# Minibinder variants against a NifU N-terminal domain protein

The target was the NIF system FeS cluster assembly NifU N-terminal domain-containing protein.

Target sequence: MDPIYQEIILDLYRHPHNAGIVENPSADGEESNPFCGDNIRITLKIKDGVITEIAHSGQGCAISQAAVSLLTDAVKNKNIADVKNLTAADIITMLGIPISHTREACATLGLKILQRII

Starting binder sequence: SPAERELHRVRLVGDMFYGRVRHLAERGEVDFAQRVFRVFLRNFAGVTTEASKALVRRFAEAMRELIEEAQ

Modelled complex:
Amino acid sequence: MDPIYQEIILDLYRHPHNAGIVENPSADGEESNPFCGDNIRITLKIKDGVITEIAHSGQGCAISQAAVSLLTDAVKNKNIADVKNLTAADIITMLGIPISHTREACATLGLKILQRII
Amino acid sequence: SPAERELHRVRLVGDMFYGRVRHLAERGEVDFAQRVFRVFLRNFAGVTTEASKALVRRFAEAMRELIEEAQ
Repeated sequence: MDPIYQEIILDLYRHPHNAGIVENPSADGEESNPFCGDNIRITLKIKDGVITEIAHSGQGCAISQAAVSLLTDAVKNKNIADVKNLTAADIITMLGIPISHTREACATLGLKILQRII
Repeated sequence: SPAERELHRVRLVGDMFYGRVRHLAERGEVDFAQRVFRVFLRNFAGVTTEASKALVRRFAEAMRELIEEAQ
């Protein structure tokens, strides 16, 4: 495995993308992962079937925080139909490191929230 | 279809790599951005359709421009 992926995860943990709360959101969801103690909230706006604004807040391990930063970048300005086609495997591929079964819930927490609320 | 799935993956994952490179370049982390760009090229070297190859080229050109502007 290329060590760059671990560097990217730590960088995203320290400098998250799209951190915050969208004002007057079209959708708002929050979920915790009892395994890791992670808590993520996602707020977003949808206009004409497209995600026009998206933000995340909460706390968690480096994997969950990096994953939600990557996810929110990938889905901004995308059609919600395409977002519903994202899979856990897509998120794990984007992270680029081996994810243990016990860490899979951390990596996919953001995707679970996003697909539930859109 | 497999071709539609490949193109869908290139589009979504490609946007993710573009965002990583842009964010790093905006912070002045040029060497880091270049390393991320090279990973993108490696990950998508094996796409099979002309539509996917064209989209990979568009992402590569966009990321290269971000890195050049940051240097």

All structures were computer models, and all effects on binding were predicted from them rather than measured.

## 1. H23S and R35Y

With H23S in helix 1 and R35Y in helix 2, the binder was predicted to bind more weakly than the start. Ser23 lost the histidine's hydrogen bond to target His17. Tyr35 lay against target Ile4, Tyr5 and Ile8 but gave up the arginine's salt bridge to Glu7. Either loss may have mattered.

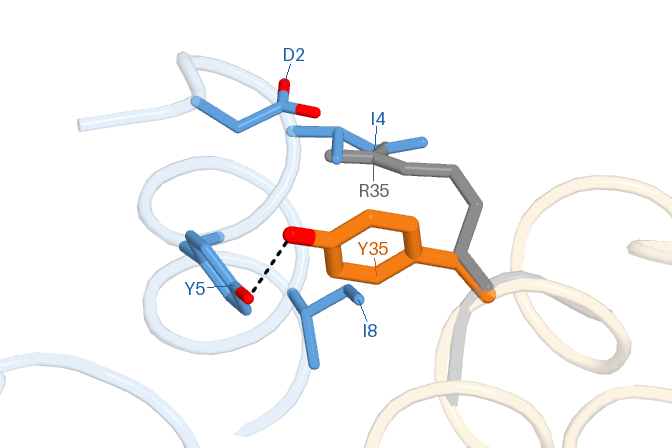
R35Y near target Asp2, Ile4, Tyr5 and Ile8, with the old binder overlaid on the new pose (old side chain gray, new orange, target residues blue). Here and below, any dashes link polar atoms that lie close in one sampled model; a bond that most other predictions lack is treated as absent in the text.

## 2. H8N and R35N

Pairing H8N with R35N reduced predicted binding relative to the start. In helix 1, Asn8 hydrogen-bonded to the backbone of target Asp82 but lost the histidine's contact with Asn85. Asn35 still touched target Ile4 but made no salt bridge to Glu7, a possible cost shared with variant 1.

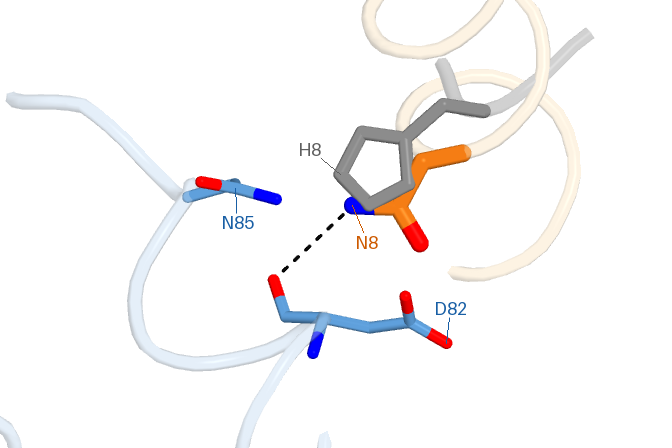
H8N beside target Asp82 and Asn85.

## 3. V36F and R42M

The helix 2 substitutions V36F and R42M made binding much less likely than for the start, by the model. Val36 had rested on target Ile8, while Arg42 only grazed target Asp2 and Tyr5. The variant could not be placed reliably, so crowding by the larger Phe36 was only a conjecture.

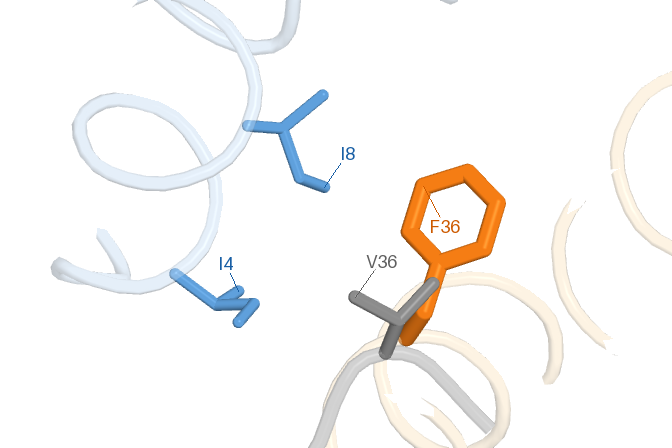
V36F with target Ile4 and Ile8.

## 4. L24N

L24N, in helix 1, weakened predicted binding compared with the start. Leu24 had made only marginal contact with target Asp11, and the variant's position on the target was uncertain, so the contacts did not explain the result.

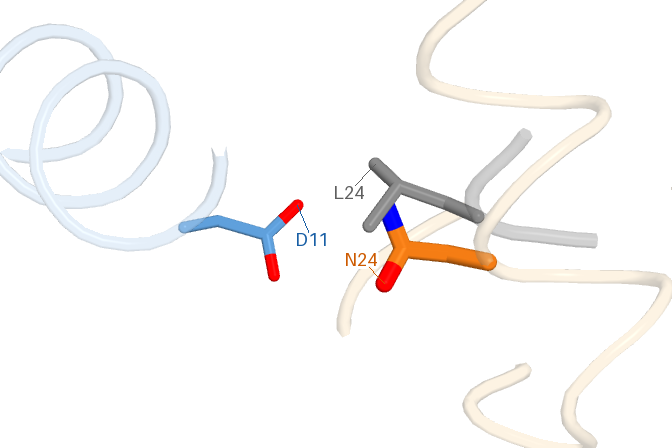
L24N near target Asp11.

## 5. R20T

R20T, in helix 1, greatly improved predicted binding, and this variant became the running best. Arg20 had touched target Ile8 and Leu70 and hydrogen-bonded to the Met94 backbone, whereas Thr20 touched only Ile8. A long, charged side chain probably suited this nonpolar patch poorly. Binder His8 and Leu12 also shifted their contacts toward target Asp90.

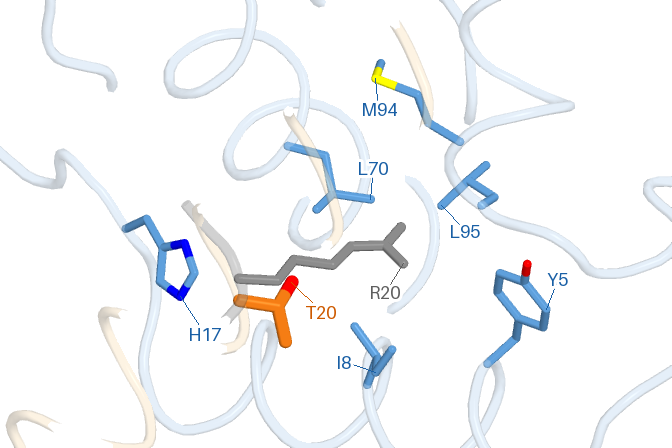
R20T among target Tyr5, Ile8, His17, Leu70, Met94 and Leu95.

## 6. F32R

Adding F32R in helix 2 gave a variant predicted to bind far more weakly than the running best. Phe32 had covered target Ile4, Glu7 and Asp11. Arg32 offered just a salt bridge to Glu7, and binder Val36 lost contact with target Ile8. The charge pair apparently could not replace the ring's broad packing.

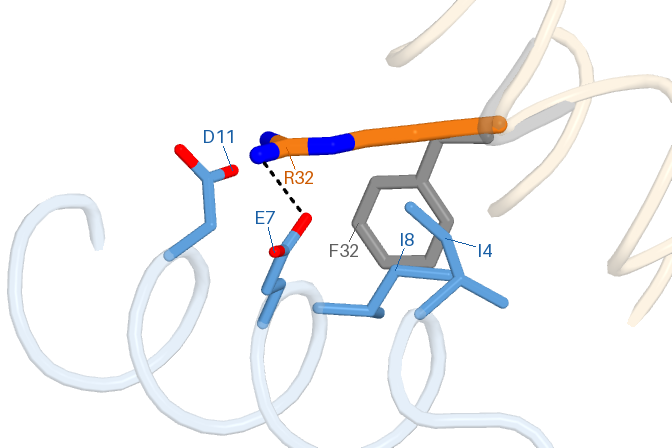
F32R near target Ile4, Glu7, Ile8 and Asp11, with the old binder overlaid on the new pose.

## 7. R27Y

Predicted binding fell sharply with R27Y in helix 1. Like the arginine, Tyr27 leaned on target His15, but its neutral side chain could not keep the salt bridge to target Asp11. That pointed to positive charge as the useful feature here.

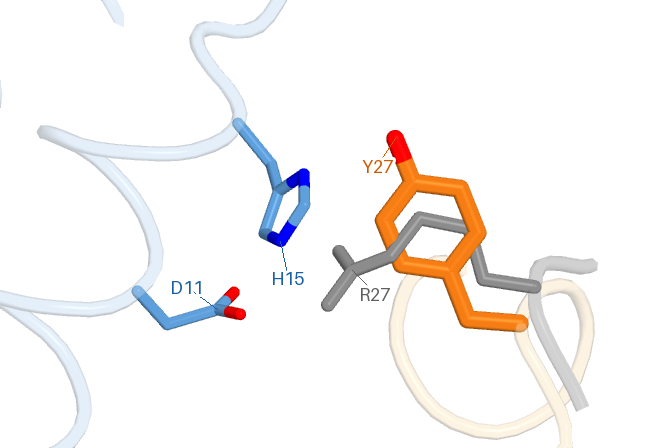
R27Y beside target Asp11 and His15.

## 8. L12F and D15A

The variant with L12F and D15A, both in helix 1, was predicted to bind more tightly and became the running best. Leu12 had touched target Asp90, Thr93 and Met94. Phe12 instead settled among target Ala74, Val75, Lys78, Asp82, Val83 and Leu86, plausibly filling a largely nonpolar pocket. Ala15 exchanged the aspartate's salt bridge to target Lys78 for contact with Ala74. This variant alone could not separate the two effects.

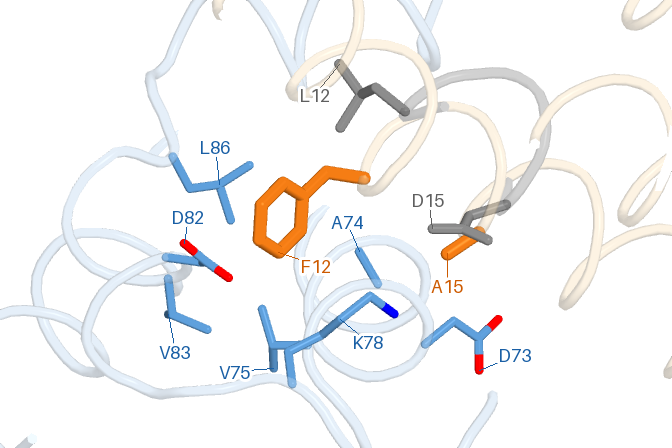
L12F and D15A with target Asp73, Ala74, Val75, Lys78, Asp82, Val83 and Leu86.

## 9. R11N and H23R

R11N and H23R, in helix 1, left predicted binding about the same and were not kept. Asn11 still touched target Lys78, and Arg23 still touched target His17, consistent with both positions tolerating a different polar side chain.

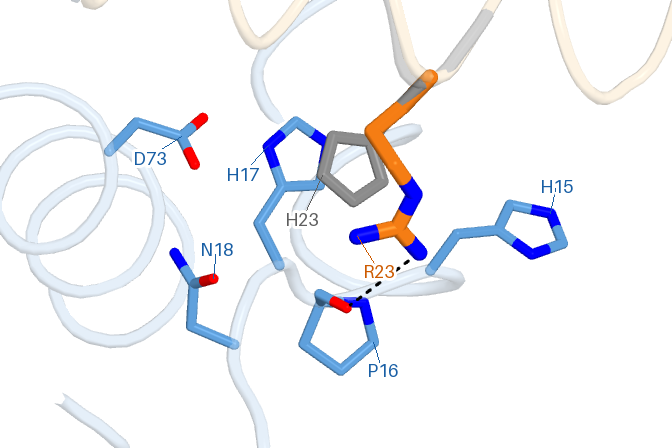
H23R near target His15, Pro16, His17, Asn18 and Asp73.

## 10. H8Q and F12L

Together, H8Q and F12L strongly reduced predicted binding. Gln8 hydrogen-bonded to the backbone of target Asp82, whereas the histidine had bonded to Asp90. Leu12 retained only target Lys78 and Leu86 from the phenylalanine's pocket. Both the emptier pocket and the changed hydrogen bond may have contributed.

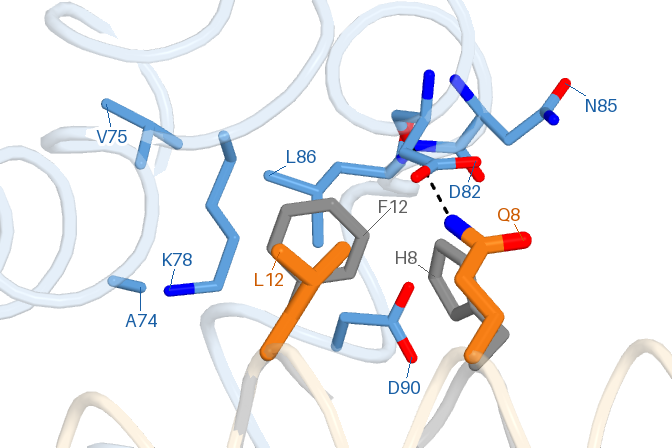
F12L and H8Q with target Ala74, Val75, Lys78, Asp82, Asn85, Leu86 and Asp90.

## 11. N43A

With N43A in helix 2, predicted binding was essentially unchanged, and the running best stood. Ala43 lost the asparagine's hydrogen bond to target Tyr5 and made no lasting contact of its own, suggesting that the bond contributed little.

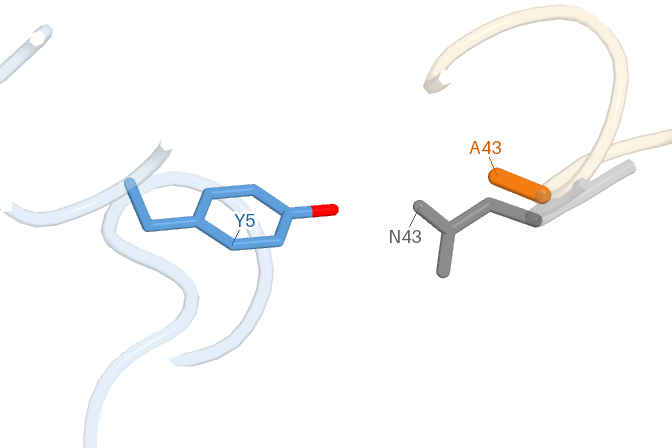
N43A beside target Tyr5.

## 12. V39A

The helix 2 variant V39A was about as likely to bind as the running best, by the model, and was set aside. Val39 had rested against target Ile4 and Tyr5, while Ala39 merely brushed Ile4. New contacts from binder Phe17 to target Tyr5 and binder Thr20 to target Ile8 may have compensated.

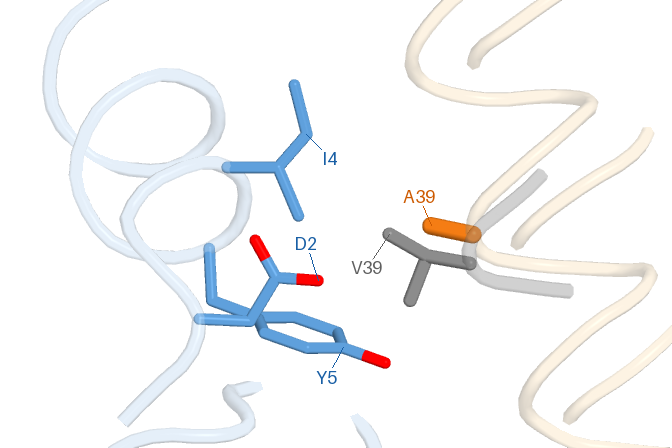
V39A near target Asp2, Ile4 and Tyr5.

## 13. M16A

M16A, in helix 1, improved predicted binding and was carried forward. Met16 had reached target Leu70, Ala74, Ile91 and Met94. Ala16 kept Leu70 and Met94, and binder Val13 gained contact with target Thr93. The smaller side chain may have let the helix sit more comfortably, though the contacts alone did not establish this.

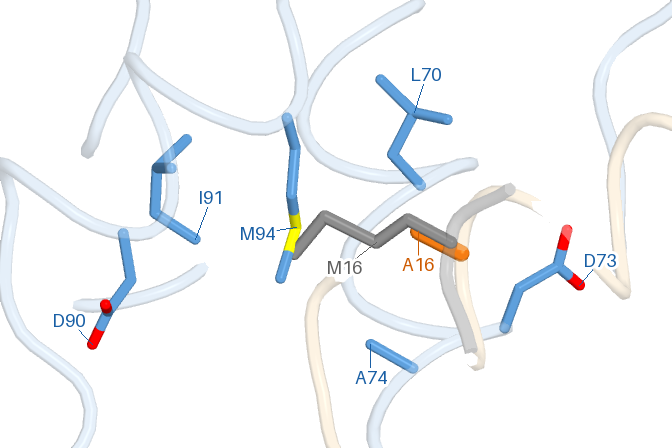
M16A among target Leu70, Asp73, Ala74, Asp90, Ile91 and Met94.

## 14. F32N

The F32N variant was predicted to bind more weakly than the new running best. Phe32 had spanned target Ile4, Glu7, Ile8 and Asp11, but the small, polar Asn32 reached only Ile4, which binder Val39 no longer touched. As with F32R, lost packing along this target helix was the likely cause.

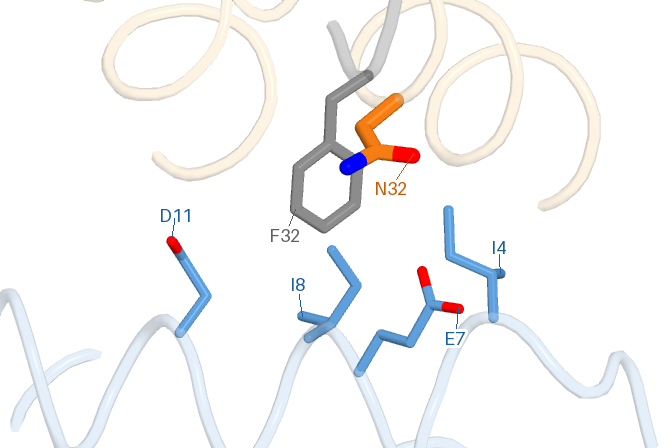
F32N with target Ile4, Glu7, Ile8 and Asp11.

## 15. H23R

On its own, H23R made no appreciable difference to predicted binding and was not retained. Arginine lay against target His17 as histidine had, so this loop contact did not appear to require a ring on the binder.

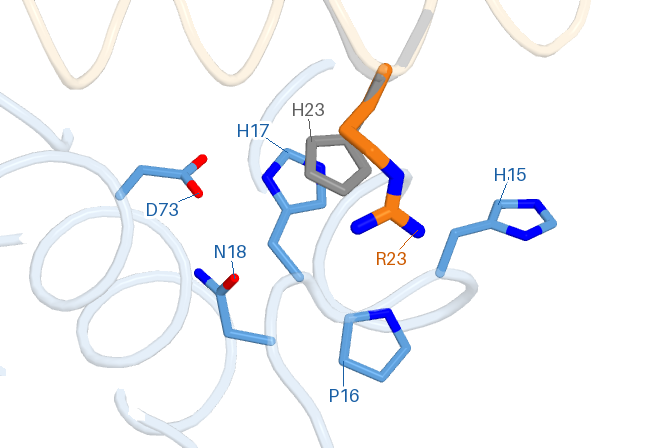
H23R beside target His15, Pro16, His17, Asn18 and Asp73.

## 16. N43L

Predicted binding held steady with N43L, and the running best kept Asn43. Leucine could not hydrogen-bond to target Tyr5 and only skimmed target Thr93. Together with N43A, this suggested a permissive position.

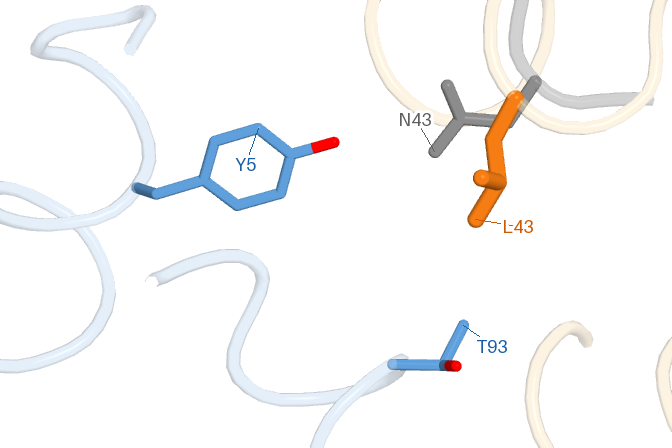
N43L near target Tyr5 and Thr93.

## 17. F12L

F12L alone made the binder less likely to bind, by the model. Leu12 kept target Val75, Lys78 and Leu86 but lost Ala74, Asp82 and Val83. Binder His8 lost its hydrogen bond to target Asp90 and, along with binder Arg11, engaged Asp82. Reversing just this substitution supported a real contribution from Phe12 in variant 8, probably through better filling of the pocket.

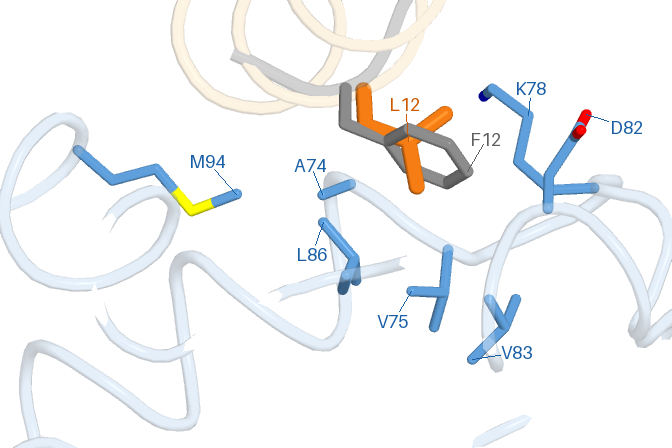
F12L among target Ala74, Val75, Lys78, Asp82, Val83, Leu86 and Met94.

## 18. T20L

T20L left predicted binding roughly unchanged and was not adopted. Thr20 had only glancing contacts in the running best, whereas Leu20 packed against the target's Ile8, Leu12 and Leu70. Since extra packing brought no clear gain, the benefit of R20T probably came from removing arginine.

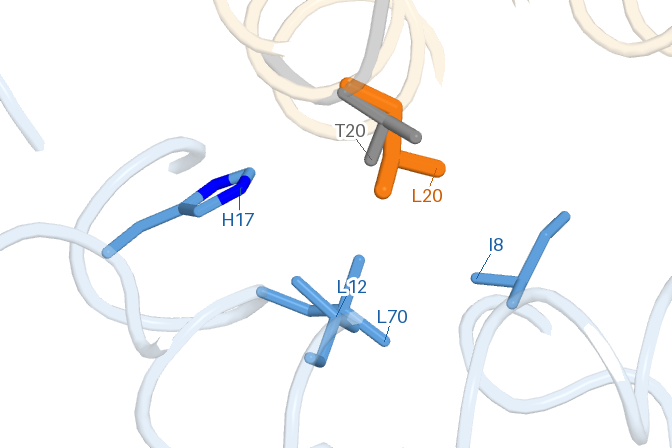
T20L with target Ile8, Leu12, His17 and Leu70.

## Final design and what the target favored

The best design overall was variant 13, carrying L12F, D15A, M16A and R20T. It was predicted to bind far more tightly than the start, with a confidently modelled interface.

Final binder sequence: SPAERELHRVRFVGAAFYGTVRHLAERGEVDFAQRVFRVFLRNFAGVTTEASKALVRRFAEAMRELIEEAQ

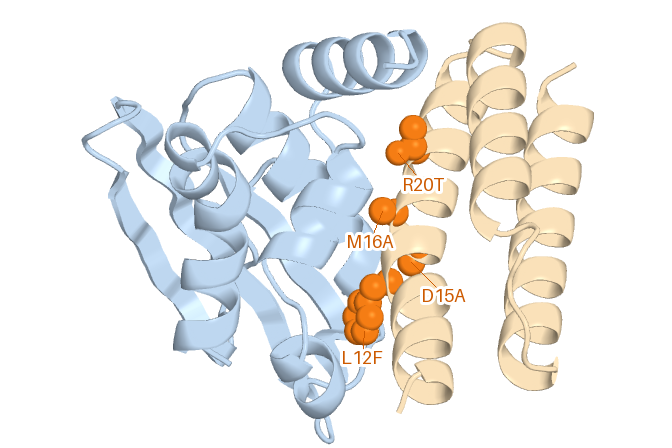
The final complex, with the target pale blue, the binder pale orange and side chains that differ from the start as orange spheres.

The predictions favored phenylalanine at two binder positions: Phe12 in the pocket around target Val75, Val83 and Leu86, and Phe32 across the target helix bearing Ile4 and Ile8. They also favored a positive Arg27 opposite target Asp11. Between these anchors, alanine was preferred to methionine at binder position 16, and uncharged threonine or leucine suited position 20. Binder His8, Arg35, Val36 and Arg42 seemed worth keeping, although they, like position 15, were changed only in pairs. Positions 39 and 43 tolerated the replacements tried, and position 23 accepted arginine.

The predictions argued against arginine at position 20, leucine in place of Phe12, polar or charged replacements for Phe32, and giving up the Arg27 salt bridge.